# Designing a minibinder for a Chloroflexota clan AA aspartic protease

The target is a clan AA aspartic protease from a Chloroflexota bacterium.

Target sequence: MTQRIHLSLPPWAVDNVVLLNVRLNDRILIRMLLDTGAKYTIITSAVAGQLGLNLANARQVPVTTATQPEIATLTAIDQVDVHGLVLRQVETAILDLPVALRVDGLLGMSFLKRCRLTADFPQRFLDLETDAS

Starting binder: GRRKLRVTISKAALPSLTVTMEFKDDKLRLKLRFEEDGKVKKMEVELADYFDDDDDDDDDDVVFFDNFFYFDDDDDDDVVTIDFNFGGFAYDDV

The two are predicted to dock like this:
């Protein structure tokens, strides 16, 4: 079963920022930035609290941020739903983000690498699709 | 650290550009398709799943402009440069 979503690309001339409304665990809808440069998908501690995540056995891992090393809690989110494209068990780090980003999380390579991602400049869209095999 | 892949194409090719990223067989494959001089051109680059102690690129972990691609701000002449950054993958210019 192939899942595919079609997103509009912003104009390429300035900040290519793709913002997404993402539903987590079929419970909350958060605003995420698509970020191929993030190894993990990221959610803030506030989002983790809203989800009621059980972190008793979650790993603590060092991560490198733009300004300093930090410690993040690494967990797996049971369901990540991006406009109907749903992946389960998405490796996710809990890490608070700079306020200037004004997002609740980053949709990173732990999600994106499980998709075929196509940017089409003629028609200015971005497709994500899963292999239904 | 070598987390960024930089590709330069003619500016005239940009309106025809398609970029595809796919992870398969433990490798990330990046494919570009564009038209140049009336001909279709294709480029394929392969990045490996790679962990290295390379944090001397001090701004690469919290970077929303790394969302698939970033265009160089130099509006000069006949070329455009596209920067790709894929967390957890590295490109060696071999």
């Amino acid at each position: 079963m192939t899942q595919r979503i079609h997103l509009s690309l912003p104009p390429w001339a300035v900040d290519n920022v793709v913002l997404l409304n993402v539903r987590l665990n079929d419970r909350i809808l958060i605003r995420m930035l698509l970020d191929t440069g993030a190894k993990y998908t990221i959610i803030t501690s506030a989002v983790a609290g809203q989800l009621g995540l059980n972190l008793a056995n979650a790993r603590q891992v060092p991560v490198t941020t733009a300004t300093q090393p930090e410690i993040a809690t690494l967990t797996a989110i049971d369901q990540v739903d991006v406009h109907g494209l749903v992946l389960r068990q998405v490796e996710t780090a809990i890490l608070d983000l700079p306020v200037a980003l004004r997002v609740d999380g980053l949709l990173g390579m732990s999600f994106l690498k499980r998709c075929r991602l196509t940017a089409d400049f003629p028609q200015r869209f971005l497709d994500l699709e899963t292999d239904a095999s | 650290g070598r987390r960024k892949l930089r590709v330069t194409i003619s500016k005239a090719a940009l309106p025809s550009l398609t970029v595809t990223m796919e992870f398969k067989d433990d490798k990330l494959r990046l494919k570009l398709r564009f038209e140049e001089d009336g001909k279709v051109k294709k480029m394929e680059v392969e990045l490996a799943d790679y962990f290295d102690d390379d944090d001397d690129d001090d701004d690469d972990d919290v970077v929303f402009f790394d969302n698939f691609f970033y265009f160089d701000d130099d509006d000069d002449d006949d070329v455009v440069t596209i920067d790709f950054n894929f967390g957890g993958f590295a490109y060696d210019d071999v």

Every structure and every effect on binding described here comes from computation, not experiment.

## The binder's third strand and the surface around target M109

Introduced into the starting binder, our first baseline, L14V/M21E/F51Y is predicted to be a major setback for binding. In the baseline, L14 rests on target W12, F51 only grazes target K39, and M21 pairs its backbone with target L117 while packing against M109, L112 and L117. The mutant has no reliable pose. A charge in that hydrophobic patch is the obvious suspect, but we cannot separate it from the other mutations.

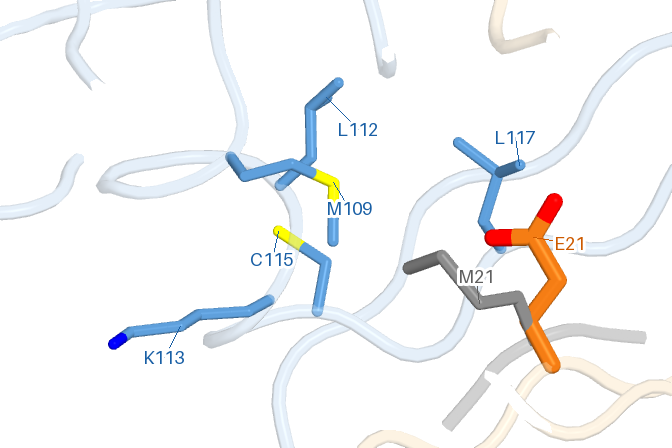
M21E, overlaid on the earlier pose near target M109, L112 and L117, with the old side chain gray, the new one orange and target residues blue. The close-ups each come from a single predicted structure, whose polar contacts are dashed; the discussion ignores those that don't recur across predictions.

Applied to the baseline, F23V is predicted to favor binding. Valine packs against target K113 as phenylalanine did, while binder L28 loses touch with target M109, so the contacts do not explain the gain. Perhaps a β-branched residue simply suits this strand. F23V becomes the baseline.

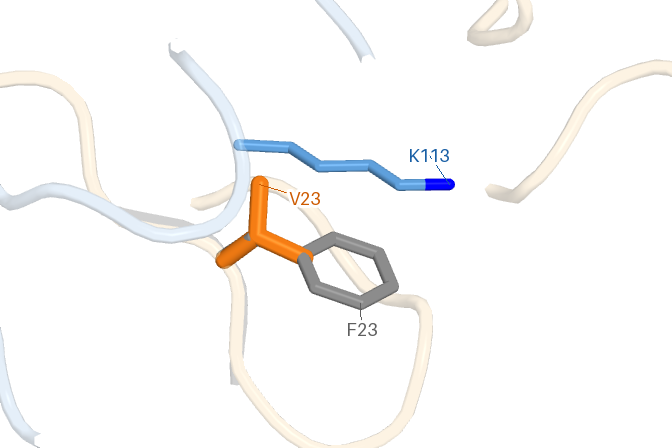
F23V beside target K113.

The modelled interface after M21L/F65L/F86W is much less stable. The mutations hit three hydrophobic contact sites at once: M21 on target M109, L112 and L117; F65 on target A66, L97, P98, L101 and L106; and F86 on target T36 and M109. No convincing pose remains. All the replacements are hydrophobic too, so shape probably matters, though we cannot tell where.

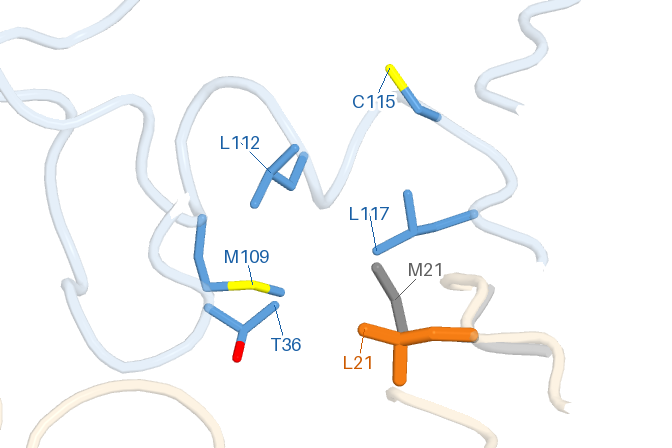
M21L, overlaid on the earlier pose near target M109, L112 and L117.

F86Y is expected to leave the binder holding the target less tightly. The ring still lies on target T36 and M109, and binder L14 gains contact with target W12. However, binder E22 loses target R116, and binder N67 loses its hydrogen bond to the target's N16 backbone. The hydroxyl finds no evident partner and may be awkward beside a methionine. We keep F86.

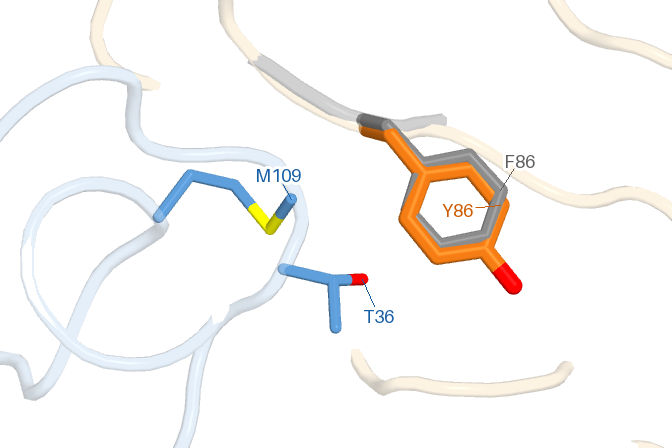
F86Y against target T36 and M109.

## The long loop along target T36 and Y40

With N67G, the binder is predicted to grip the target about as well as before. Asparagine packs on target N16 and hydrogen-bonds to its backbone. Glycine gives that up but keeps a main-chain bond to target T36 and adds one to D35, suggesting that the backbone does much of the work here. A tie does not displace the baseline.

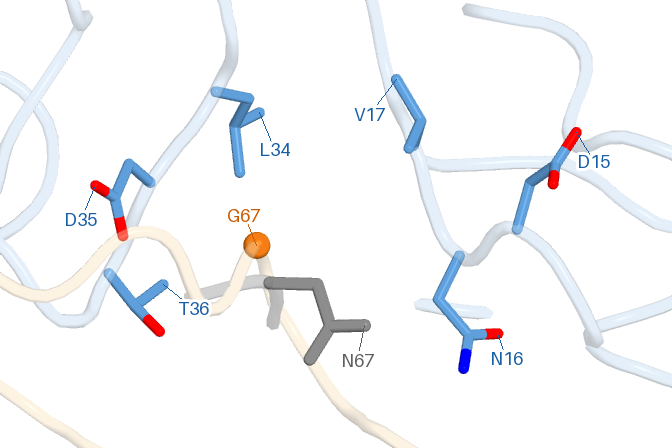
N67G near target N16, D35 and T36.

In the model, V19I/N67M/F68S is a severe setback for binding. The baseline has V19 pairing its backbone with target A119, N67 bonding to target N16 and T36, and F68 covering target T36, L117 and A119. The mutant cannot be placed with confidence. Trading the F68 ring for a small polar group looks costly, although this combination does not isolate it.

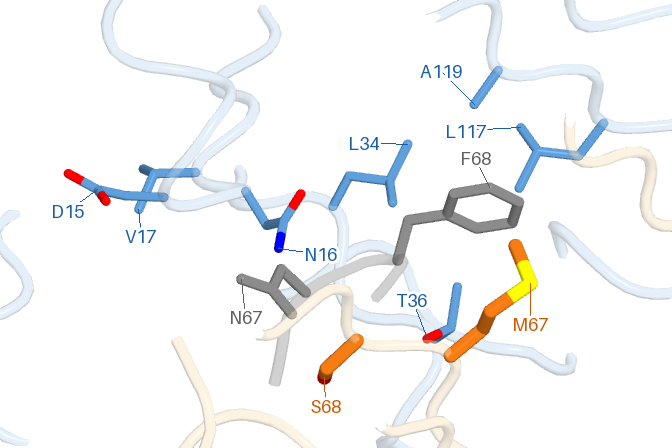
N67M and F68S, overlaid on the earlier pose near target N16, T36, L117 and A119.

Applied to the baseline, D61E is computed to be binding-neutral. Aspartate forms a salt bridge with target K39, packs on and hydrogen-bonds to target Y40, and pairs its backbone with target T64. The longer glutamate merely brushes K39 and T64, while binder L14 picks up target W12. That attractive polar network apparently contributes little overall. D61 stays.

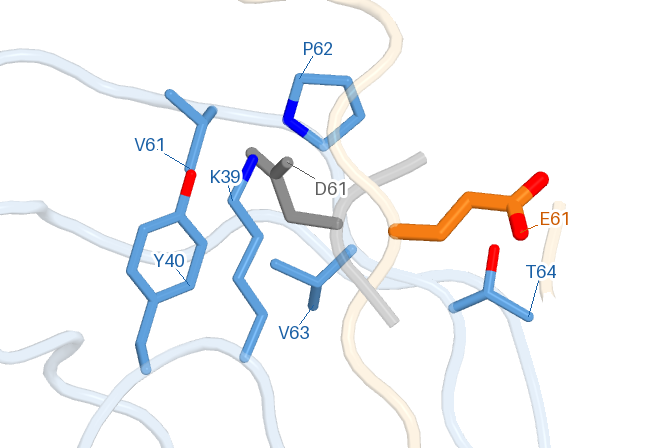
D61E near target K39, Y40 and T64.

The predicted interface after D61W/V62Q/N85Y is about as stable as before. Tryptophan replaces the aspartate's polar contacts with packing on target Y40 and V63. Q62 packs on target T64, which valine hardly reached, and Y85 keeps the main-chain bonds to target T36 and G37. Even with a new salt bridge from binder E22 to target R116, there is no net gain, and the baseline stands.

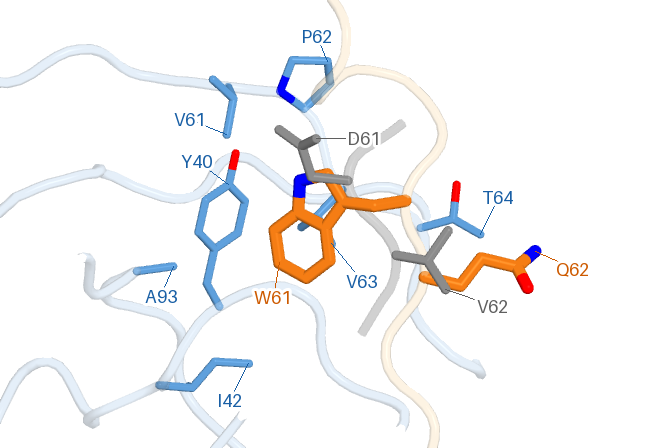
D61W and V62Q near target Y40, V63 and T64.

## The binder's phenylalanines and the rim at target Y40

F89P is expected to leave the binder attached far less tightly. F89 lies across target M109 and K113, whereas proline makes no lasting contact, and binder F86 also loses target T36. Proline removes both the ring and a backbone NH from a strand position, so lost packing and local distortion could each contribute.

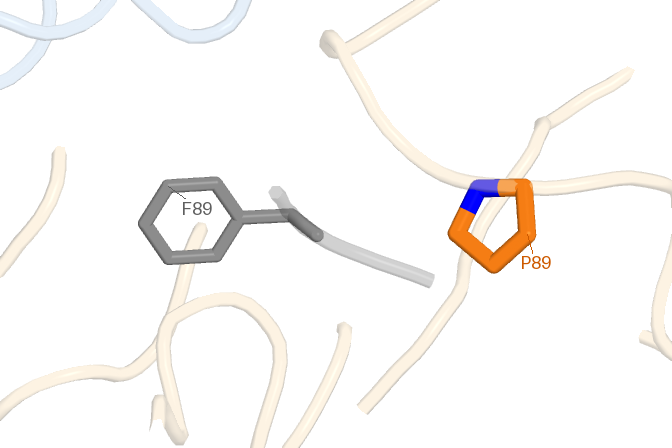
F89P, with the old binder overlaid on the new pose and no target residue close enough to draw.

With F68K, the modelled binder grips the target much worse. Lysine finds no steady partner in place of the ring's contacts with target T36, L117 and A119. The pose shifts, and binder F86 and F89 both come off target M109. New contacts, from binder E22 to target R116 and binder F51 to target M109, do not compensate. Taken with the F68S combination, this suggests that the site needs a large nonpolar group.

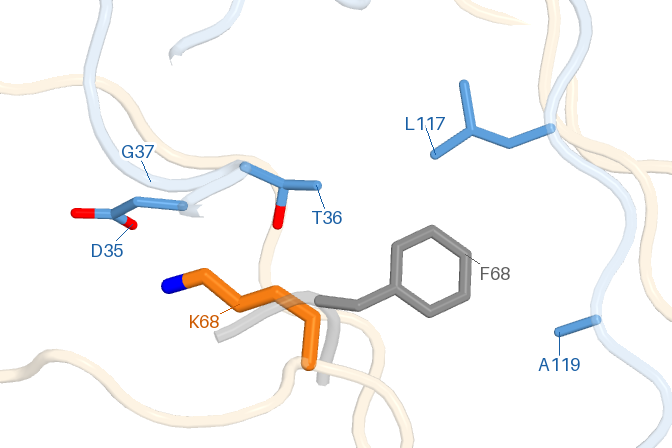
F68K near target T36, L117 and A119.

Introduced into the baseline, F69N is another large predicted setback. Phenylalanine packs on target A119, while asparagine only skims target N16. The binder moves and makes some new contacts, but its F68 loses target T36 and A119, and its F71 loses target F121. I read F69 as helping to hold the neighboring rings in place.

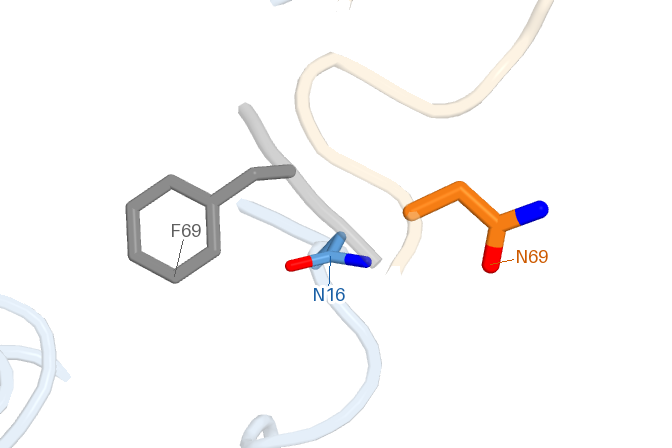
F69N near target N16, with the old binder overlaid on the new pose.

D61M is binding-neutral in the prediction. Like tryptophan, methionine exchanges the salt bridge to target K39 and the hydrogen bonds for packing on target Y40 and V63. Acidic, aromatic and aliphatic side chains all seem acceptable here, and the baseline is unchanged.

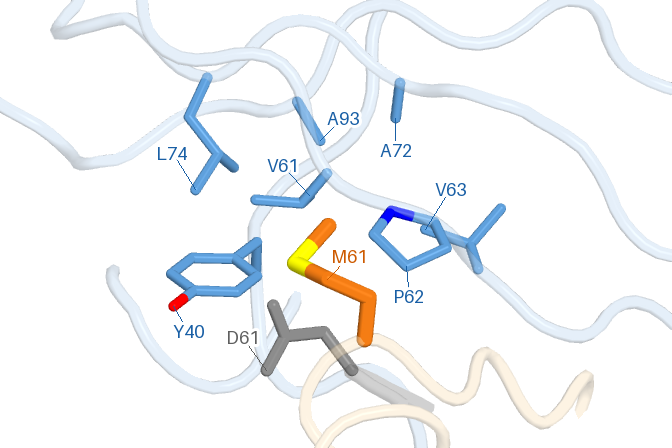
D61M beside target Y40 and V63.

The computed interface after L17F/F69A/F86H is far less stable. In the baseline, L17 packs on target F121 and pairs with its backbone, F69 touches target A119, and F86 covers target T36 and M109. The mutant has no trustworthy pose. That fits the earlier costs of replacing F69 or F86 alone, and leaves the effect of L17F unknown.

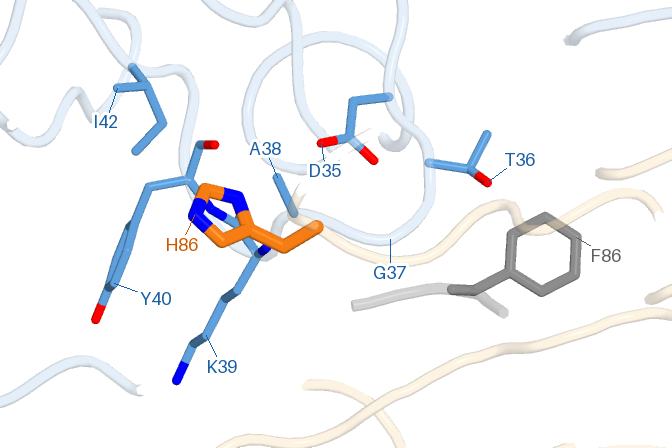
F86H, overlaid on the earlier pose near target D35, T36 and G37.

## The strand by target D120 and the loops by G37 and K39

T18I/K24L/F51K is expected to leave the binder holding the target more tightly. I18 packs on target D120 where threonine made a hydrogen bond. Positions 24 and 51 have no steady target contact before or after. Elsewhere, binder F64 gains target L101 and binder F65 gains target V17 and L33, while binder N67 loses its bond to target N16 and binder F69 leaves target A119. Better seating of the aromatic loop may explain the gain, but no single mutation can take the credit. All three join F23V in the new baseline.

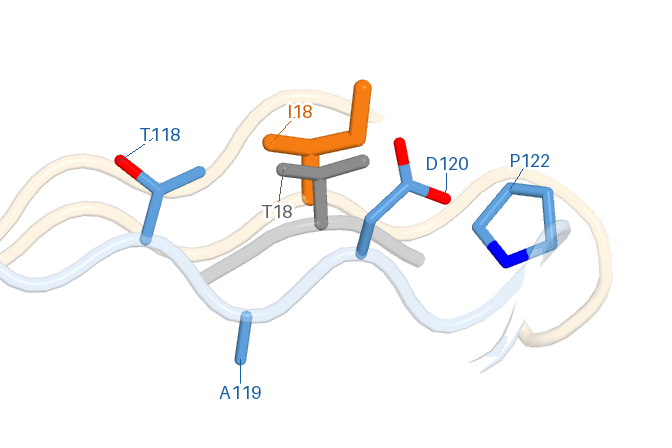
T18I beside target D120.

With V63N/N67L/F89Y, the binder's predicted grip is much worse. N63 loses the backbone pairing with target G37. L67 trades the asparagine's side-chain hydrogen bonds to target L34 and T36 for wider packing on V17, V18, L34 and D35. Y89 no longer holds target M109 and K113, and the pose shifts. The lost contact at 89 echoes F89P, but the blame cannot be divided.

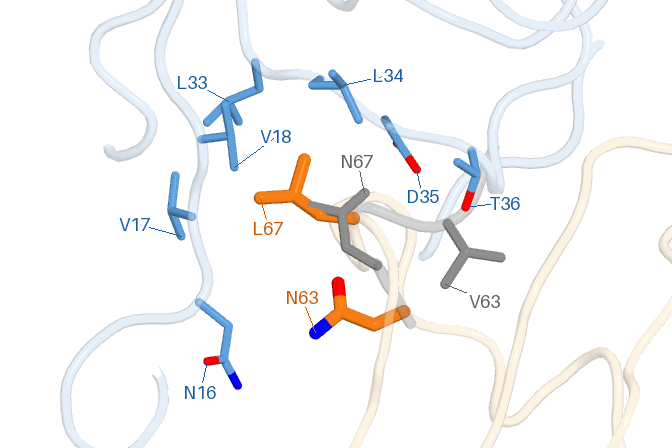
N67L and V63N, with target V17, V18, L34, D35 and T36 nearby.

Introduced into this baseline, K51D is predicted to be a neutral change. Lysine has no steady partner, whereas aspartate forms a salt bridge with target K39. As at binder position 61, pairing with this lysine seems to buy little, perhaps because water competes for the charges. K51 stays.

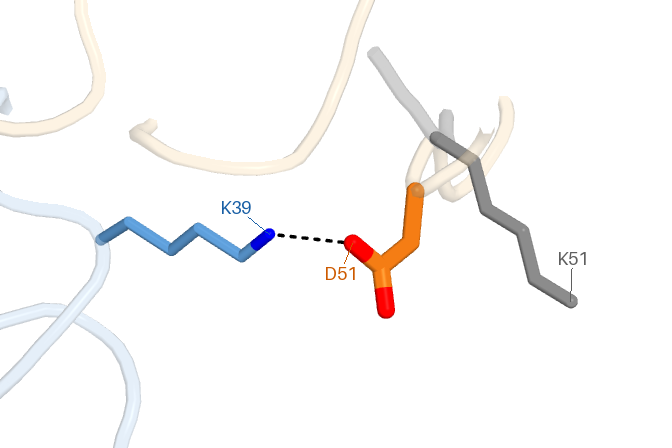
K51D beside target K39.

Applied to the baseline, V19I/V63I/N67G is also computed to be binding-neutral, and is not kept. I19 retains the backbone pairing with target A119. Binder I63 switches its backbone partner from target G37 to T64 and packs on target V63, while G67 keeps only a main-chain bond to target T36. Binder I18 gains target P122, but binder F64 loses target L97 and L101, so gains and losses may cancel. Isoleucine at 19 is tolerated here, making it a less likely culprit in V19I/N67M/F68S.

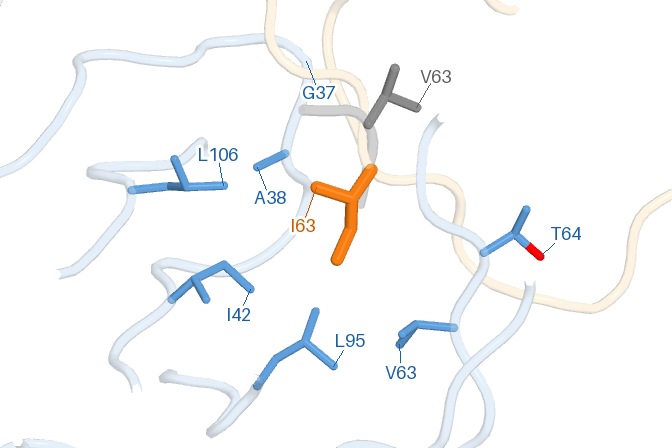
V63I near target G37, V63 and T64, with the old binder overlaid on the new pose.

## What this target asks of a binder

The best design is T18I/F23V/K24L/F51K. It has a confidently modelled interface and is predicted to bind far better than the starting binder.

Final binder: GRRKLRVTISKAALPSLIVTMEVLDDKLRLKLRFEEDGKVKKMEVELADYKDDDDDDDDDDVVFFDNFFYFDDDDDDDVVTIDFNFGGFAYDDV

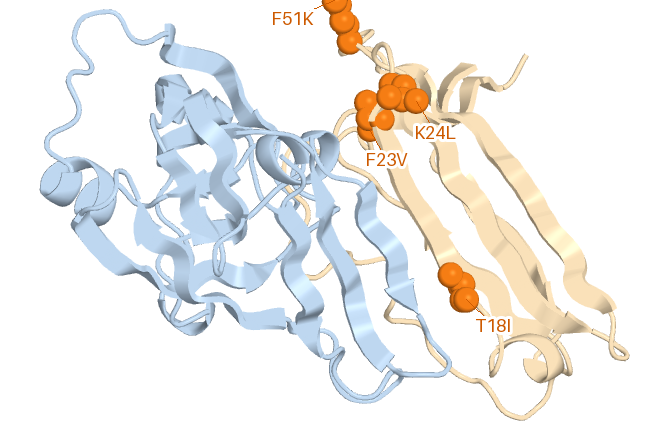
The final complex, with the target pale blue, the binder pale orange and side chains that differ from the start as orange spheres.

The predictions favor a binder that combines backbone pairing with aromatic packing. Binder L17, V19 and M21 pair with target F121, A119 and L117, and the binder's loops hydrogen-bond to target T36, G37 and T64. Along that paired strand, the predictions favor valine over phenylalanine at 23. Isoleucine at 18 is supported only together with L24 and K51.

Single mutations give the clearest support for keeping phenylalanine at four binder positions: F68 on target T36, L117 and A119; F69 on target L9, V18, L34 and F121; F86 on target T36 and M109; and F89 on target M109 and K113. Binder M21 and F65 also look worth keeping, though they change only in combinations. Binder F64 and F71 add packing on target L101 and F121, respectively, but are untested.

The predictions disfavor charged or small polar residues in the aromatic cluster, proline at 89, and even an added hydroxyl at 86. They leave considerable freedom at 61, accept glycine at 67, and show no benefit from pursuing salt bridges with target K39.